# Tuning a nanobody against a twin-arginine translocation signal domain-containing protein

A methionine on one of the target's helices sits among side chains from the starting nanobody's CDR2, with cysteine-bearing loops close by. The target is a twin-arginine translocation signal domain-containing protein from Gemmatimonadota, possibly just one domain of it. All structures here were computed, and every effect on binding is a model's judgement of the interface rather than a measurement.

Target sequence: MPIPSLSRRRFVATCAATLGAGLLPRAGRAAPSPHPTPRPGITGAKVLTHEQLADSPKLVPLFDGVRAIPQIVDGIRCNCGCASMTGYYSLLSCFEGDAMARACPICQGQARLVTRLHKEGKTLDEIRVAVDAQFG

Starting nanobody: QVQLQESGGGLVQAGGSLRLSCAASGIIFNPAFMAWYRQTPGKQRERIAIIFLGNTKFYVDSVKGRFTISRDDAKNTMYLQMNSLIPEDTAVYYCNLYQMHRRKFRFFWGRGTQVTVSS

A model of the two together, with the target as the first chain:
Amino acid sequence: MPIPSLSRRRFVATCAATLGAGLLPRAGRAAPSPHPTPRPGITGAKVLTHEQLADSPKLVPLFDGVRAIPQIVDGIRCNCGCASMTGYYSLLSCFEGDAMARACPICQGQARLVTRLHKEGKTLDEIRVAVDAQFG
Amino acid sequence: QVQLQESGGGLVQAGGSLRLSCAASGIIFNPAFMAWYRQTPGKQRERIAIIFLGNTKFYVDSVKGRFTISRDDAKNTMYLQMNSLIPEDTAVYYCNLYQMHRRKFRFFWGRGTQVTVSS
Repeated sequence: MPIPSLSRRRFVATCAATLGAGLLPRAGRAAPSPHPTPRPGITGAKVLTHEQLADSPKLVPLFDGVRAIPQIVDGIRCNCGCASMTGYYSLLSCFEGDAMARACPICQGQARLVTRLHKEGKTLDEIRVAVDAQFG
Repeated sequence: QVQLQESGGGLVQAGGSLRLSCAASGIIFNPAFMAWYRQTPGKQRERIAIIFLGNTKFYVDSVKGRFTISRDDAKNTMYLQMNSLIPEDTAVYYCNLYQMHRRKFRFFWGRGTQVTVSS
């Protein structure tokens, strides 16, 4: 577990915690930031369109899937560390603007899992559990 | 065990350049991404540059055009070329990678290197 040399405290909110380093499970024990609450009235309007994805046409179905369920995707933490960047709120944010999901396999994998489970009728809480189990 | 060690920090005058390196050791196999973060006293650590396996890169606005992230997978090393430095770039710089371990993705962090930009 890497530790910043000048920090009294490990980077817990976005990485594995080490308080009392011998007390917890080793892999995946990090206490990630909580899943965000979906913003009221959130829509897919800012999710990149097929025209904006002209250089990545194979991703269009994934972006379309995210656009269809913004109220679910906005309730999922992006495990690629996007929360530490200005302007990012949730996994939905990775599909808007510069759209890190064009390049990030974590954003893509989370979105594929989320959209599949939602199509299967899973609740947001069940989807969050699955995301934590795989991406953590 | 994956270990990350930054180097190349130091004192530089405004307008100058530095090149940071991050050497990874241990078993490095397929990181989902590698990134540079920085932290000033009293502030939260922020990610300023990220690079994915396909060599696609993203930067925060404050460094875009001045900083360039790159990776050399044969050497398990990531770089940050920092040009046109300004005093606001003064911070501890950390390298980071994110990779699969036992069916779960995990962050790994370096120890940090100080960059000080004097006017």

Numbering is sequential along each chain, not an antibody scheme. Both chains have an M100, so watch which one is meant.

At the start, the binder's I50, F52 and F58 surrounded target M100. Binder R47 hydrogen-bonded to the target's C80 backbone, and binder K64 formed a salt bridge with target D98. CDR3 lay against the target's N79, C80, I106 and C-terminus.

## Step 1: F105->P/F107->H

With F105->P/F107->H in CDR3, predicted affinity rose. Proline kept the phenylalanine's contacts with target I106 and F135. Histidine still lay against target C80 and added a hydrogen bond to the N79 backbone, which a phenylalanine side chain cannot make. The pose shifted, and binder Y98 gained target C80 while losing its hydrogen bond to the F135 backbone.

A stiffer loop or the new polar contact could have helped, but neither mutation was tested alone. Both were carried forward.

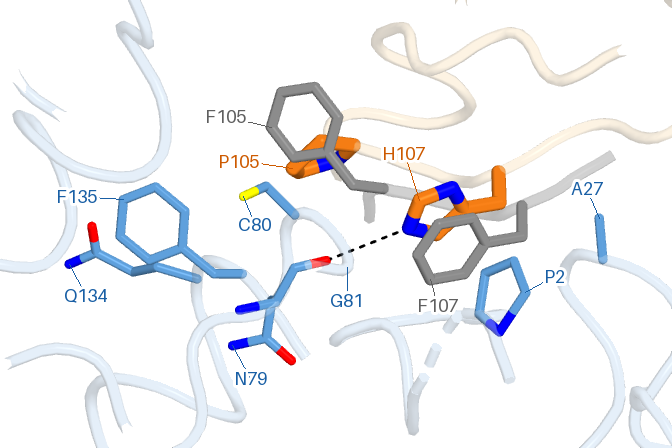
F105->P/F107->H near target N79, C80 and F135, with old side chains in gray, new ones in orange and target residues in blue. The close-ups each come from a single predicted structure, whose polar contacts are dashed; the discussion ignores those that don't recur across predictions.

## Step 2: K104->R

K104->R, also in CDR3, was predicted to bind better than the best design so far. Lysine had touched target Q134 and hydrogen-bonded to the G136 backbone. Arginine instead sat near target R29, a like-charge pairing that hardly explains a gain.

The benefit may have come from the accompanying shift in pose. Binder F33 reached target I106 and binder R106 bonded to the Q134 backbone, although binder Y98 lost a hydrogen bond to N79 and binder P105 left I106. The arginine was kept.

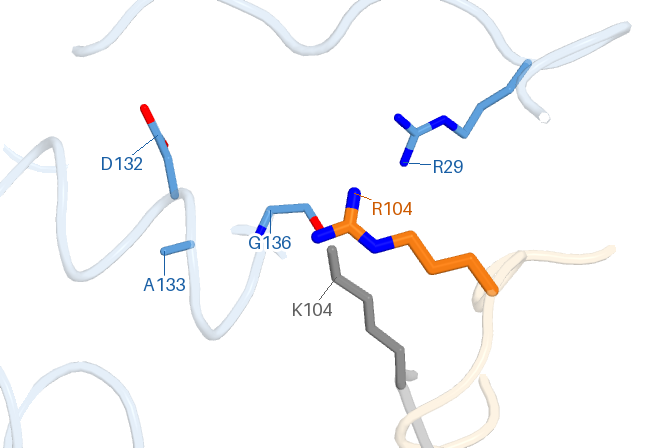
K104->R with target R29, D132, A133 and G136, the old binder laid onto the new pose.

## Step 3: F52->V

Predicted affinity fell sharply with F52->V in CDR2. The phenylalanine had covered target M100, A103, C104 and P105, a largely nonpolar patch. The valine variant could not be placed reliably, so it offered no contacts to compare. Valine is hydrophobic too, but probably too short to span that surface. F52 stayed.

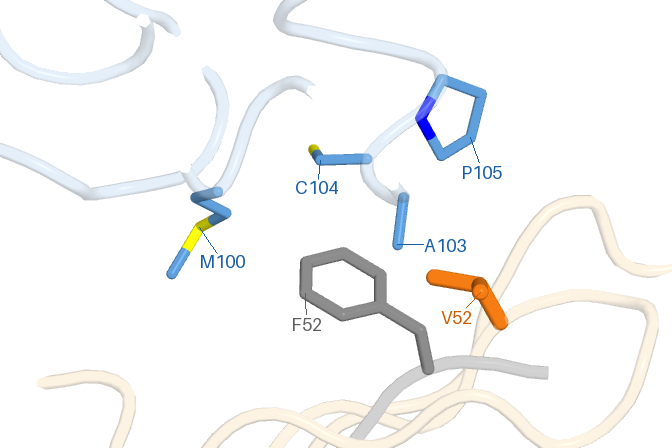
F52->V beside target M100, A103, C104 and P105.

## Step 4: A32->W

A32->W in CDR1 caused a large decrease in predicted affinity. Alanine had only grazed target P105 and I106, and tryptophan rested against both. Elsewhere, though, binder Y37 lost target S84 and binder R106 lost its bond to the Q134 backbone. The bulky ring may have bought local contact at the expense of the wider fit, and it was dropped.

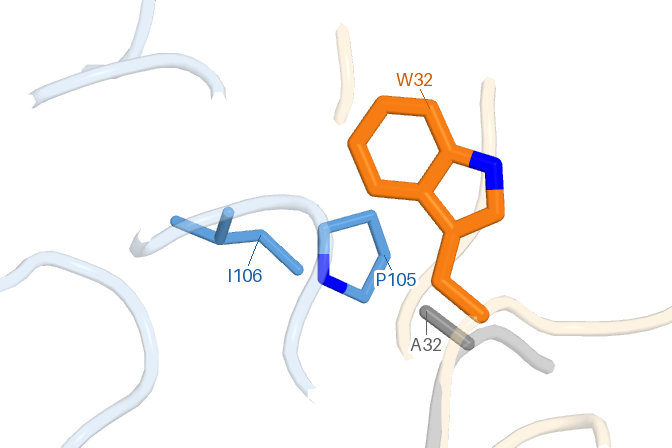
A32->W beside target P105 and I106.

## Step 5: Y59->R

The CDR2 mutation Y59->R was predicted to bind much worse. Tyrosine had made only marginal contact with target M85, and the arginine variant had no dependable docked position. So small a contact doesn't explain the loss. Perhaps the tyrosine supports the strand carrying binder F58 and V60, which both met the target. It was retained.

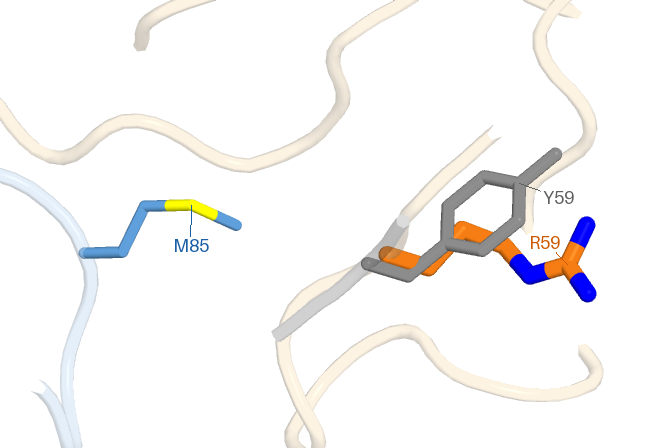
Y59->R near target M85, the variant laid onto the earlier design's pose.

## Step 6: Y98->I

Predicted affinity increased with Y98->I in CDR3. Tyrosine had leaned on target I106, whereas isoleucine only brushed C80 and I106. As the pose shifted, binder R104 gained a hydrogen bond to the target's A133 backbone and binder P105 returned to I106. Binder F33 moved from C80 and I106 to target P105, which binder F52 no longer touched.

The smaller side chain plausibly let its neighbours settle more comfortably. This became the best design so far.

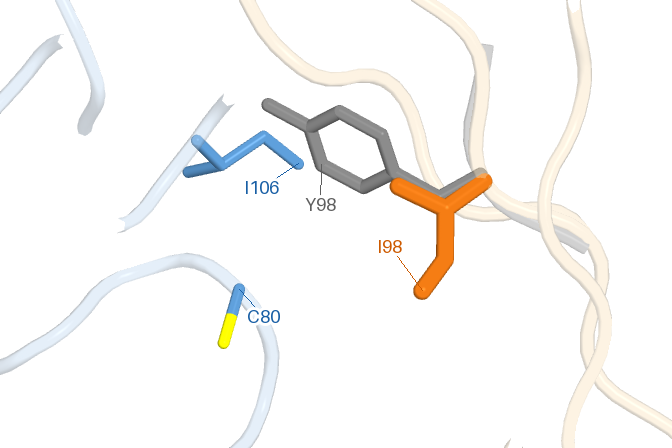
Y98->I with target C80 and I106, the old binder laid onto the new pose.

## Step 7: M100->I

M100->I in the binder's CDR3 left predicted affinity about the same. Methionine had touched target I106, and isoleucine touched both I106 and target P105. Either hydrophobic side chain seemed to suit this nonpolar spot, and the added contact brought no clear benefit. Methionine stayed.

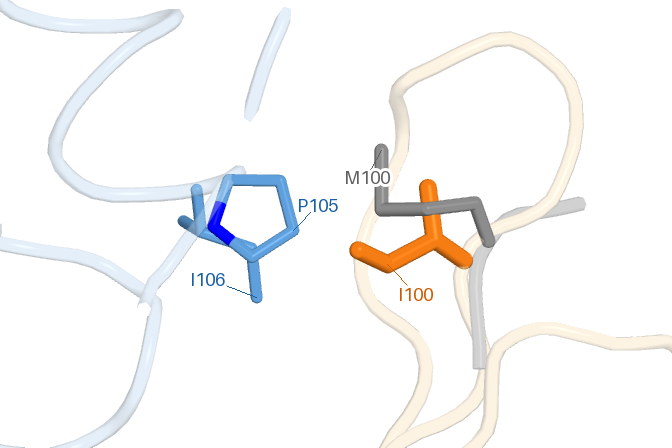
Binder M100->I beside target P105 and I106.

## Step 8: F52->W/F58->M

Combining F52->W/F58->M in CDR2 made predicted affinity fall steeply. Tryptophan kept the contacts with target M100, A103 and C104. Methionine at 58 held target M100 and reached M85, but gave up D98, A99 and A103. The pose moved: binder E46 lost its hydrogen bond to target T86, and binder R47 lost its backbone pairing with S84 while gaining a bond to G81. Binder F33 swung back to target C80 and I106.

Either a larger ring at 52 or the missing ring at 58 could have been responsible. Neither mutation was kept.

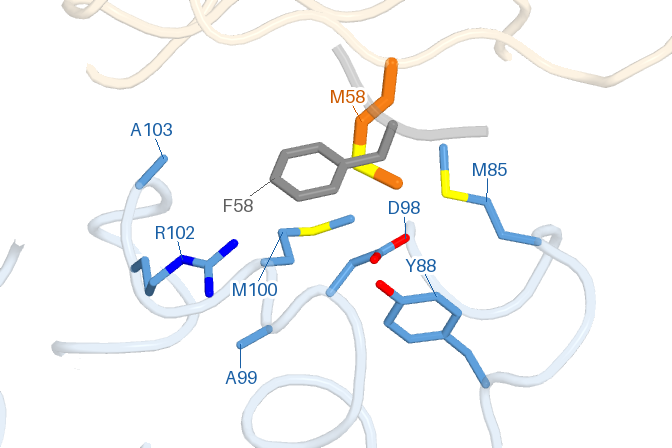
F58->M among target M85, D98, A99, M100 and A103.

## Step 9: F33->M

Predicted affinity hardly moved with F33->M in CDR1. Phenylalanine had rested on target P105, while methionine reached the adjacent I106, and binder F58 lost target A103. This looked like an even exchange of nonpolar contacts, so F33 remained.

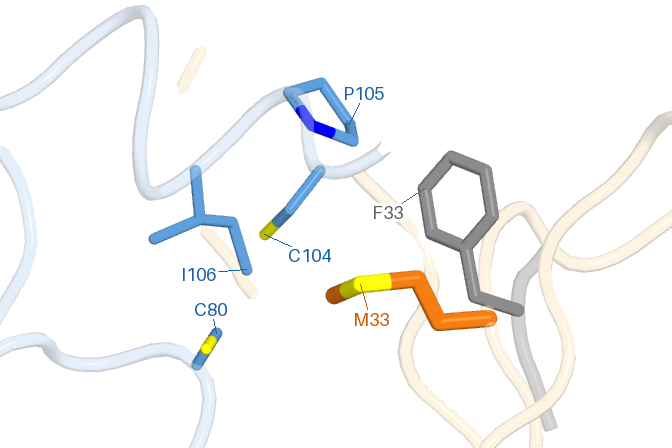
F33->M near target C80, C104, P105 and I106.

## Step 10: F52->R

F52->R was predicted to bind far worse than the best design so far. Arginine hydrogen-bonded to the target's R102 backbone and still touched A103, but abandoned M100 and C104. In the shifted pose, binder D61 approached the similarly charged target D98. Binder E46 and R47 also lost their hydrogen bonds to target T86, C80 and S84.

A charged side chain was probably a poor replacement for a ring on this nonpolar patch, even with a new hydrogen bond. It was discarded.

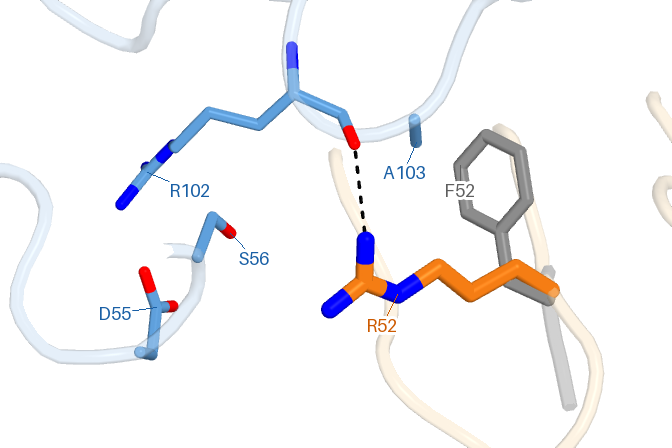
F52->R near target R102 and A103, the old binder laid onto the new pose.

## Step 11: F29->I

F29->I in CDR1 made no appreciable difference to predicted affinity. Neither side chain touched the target consistently, so the swap had little to act on and was not adopted.

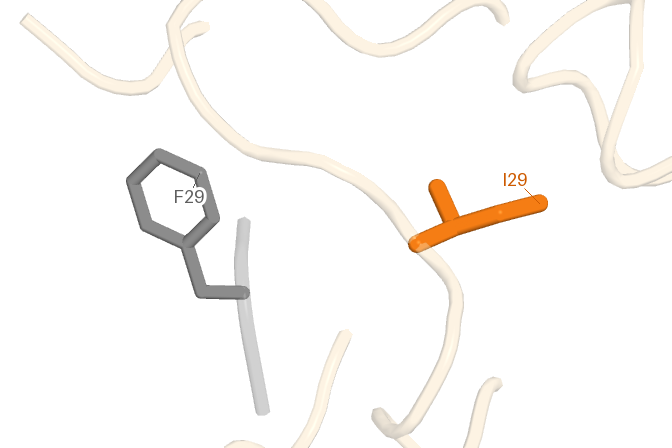
F29->I, the old binder laid onto the new pose, with no target residue close enough to draw.

## Step 12: R103->Y

With R103->Y in CDR3, predicted affinity held roughly steady. Both residues only skimmed target Q134 and F135, and binder P105 picked up target N79. Exchanging a charge for an aromatic ring seemed to matter little at this edge of the site. R103 stayed.

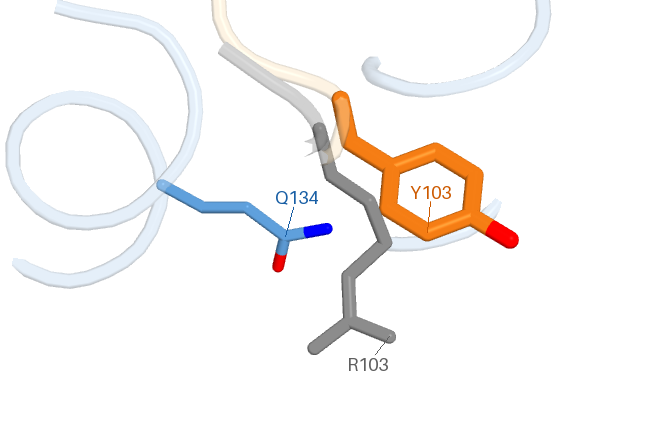
R103->Y beside target Q134.

## Step 13: P31->F

The CDR1 mutation P31->F was predicted to bind about as well as the best design so far. Neither residue had a lasting contact with the target, although nearby binder F33 gained target I106. The added ring apparently found nothing useful to cover, and proline was retained.

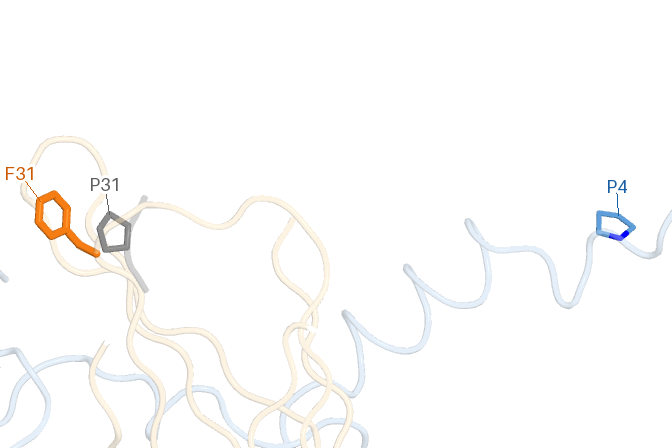
P31->F with target P4.

## Step 14: L53->I

Predicted affinity was essentially unchanged by L53->I in CDR2. Despite sitting next to binder F52, neither isomer engaged the target consistently, which fits a neutral result. Leucine stayed.

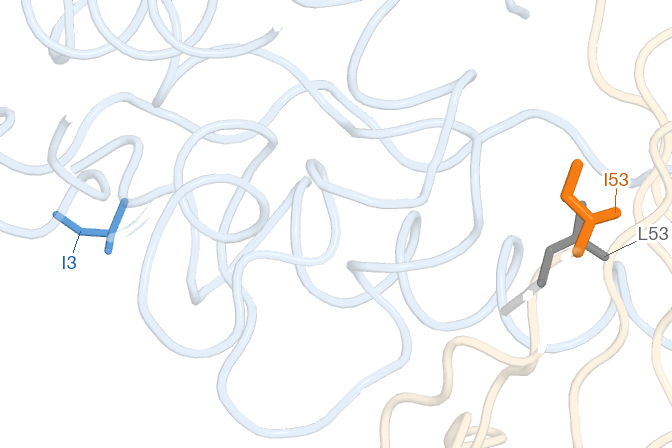
L53->I with target I3.

## Step 15: F33->M/M100->I

F33->M/M100->I in the binder also left predicted affinity near that of the best design so far. Position 33 traded target P105 for C80, and isoleucine at 100 again added target P105 to I106. Binder F52 regained target P105, and binder P105 reached N79. Two individually neutral mutations remained neutral together, and the pair was not kept.

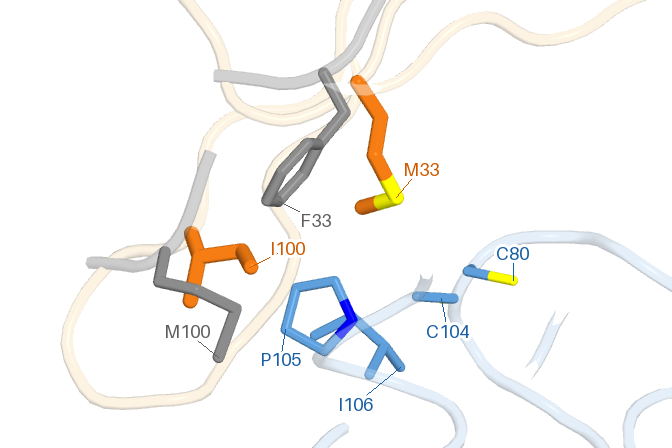
Binder F33->M/M100->I around target C80, C104, P105 and I106.

## The resulting design

The best design overall came from step 6 and carried Y98->I/K104->R/F105->P/F107->H, all in CDR3. It was predicted to bind far better than the start, and its interface was modelled with confidence.

Final nanobody: QVQLQESGGGLVQAGGSLRLSCAASGIIFNPAFMAWYRQTPGKQRERIAIIFLGNTKFYVDSVKGRFTISRDDAKNTMYLQMNSLIPEDTAVYYCNLIQMHRRRPRHFWGRGTQVTVSS

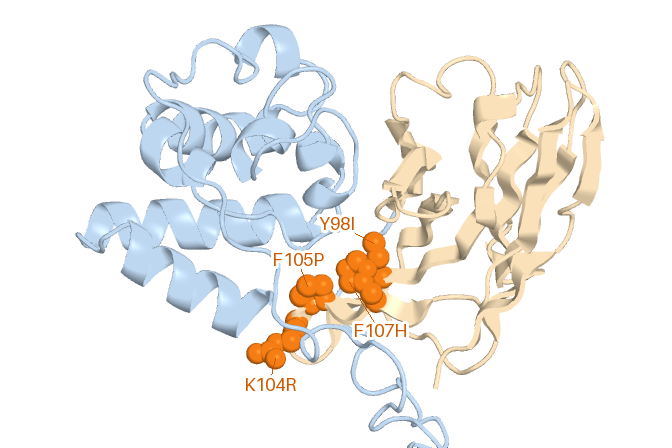
The whole final complex, with the target in pale blue, the binder in pale orange and side chains that differ from the start as orange spheres.

## What this target wants from a binder

The predictions favor nonpolar cover over target M100 and A103, supplied by binder I50, F52, T56 and F58. Phenylalanine looked best at 52: valine and arginine each lowered predicted affinity greatly, as did tryptophan when paired with methionine at 58.

They also favor keeping the framework's polar anchors, although these were never mutated. Binder E46 bonded to target T86, R47 to the C80 and S84 backbone, and K64 paired with D98. Binder Y37 and V60 added contact with target S84 and M85.

In CDR3, the favored combination was a compact isoleucine at 98, proline at 105 against target I106 and F135, and hydrogen-bond donors at 104 and 107 facing the A133 and N79 backbone. Binder positions 33 and 100 accepted either hydrophobic residue tried, and the swaps at 29, 31, 53 and 103 changed little.

The predictions argue against shrinking or charging position 52, crowding position 32 with tryptophan, or replacing Y59 with arginine. A residue with only slight target contact was not necessarily free to change.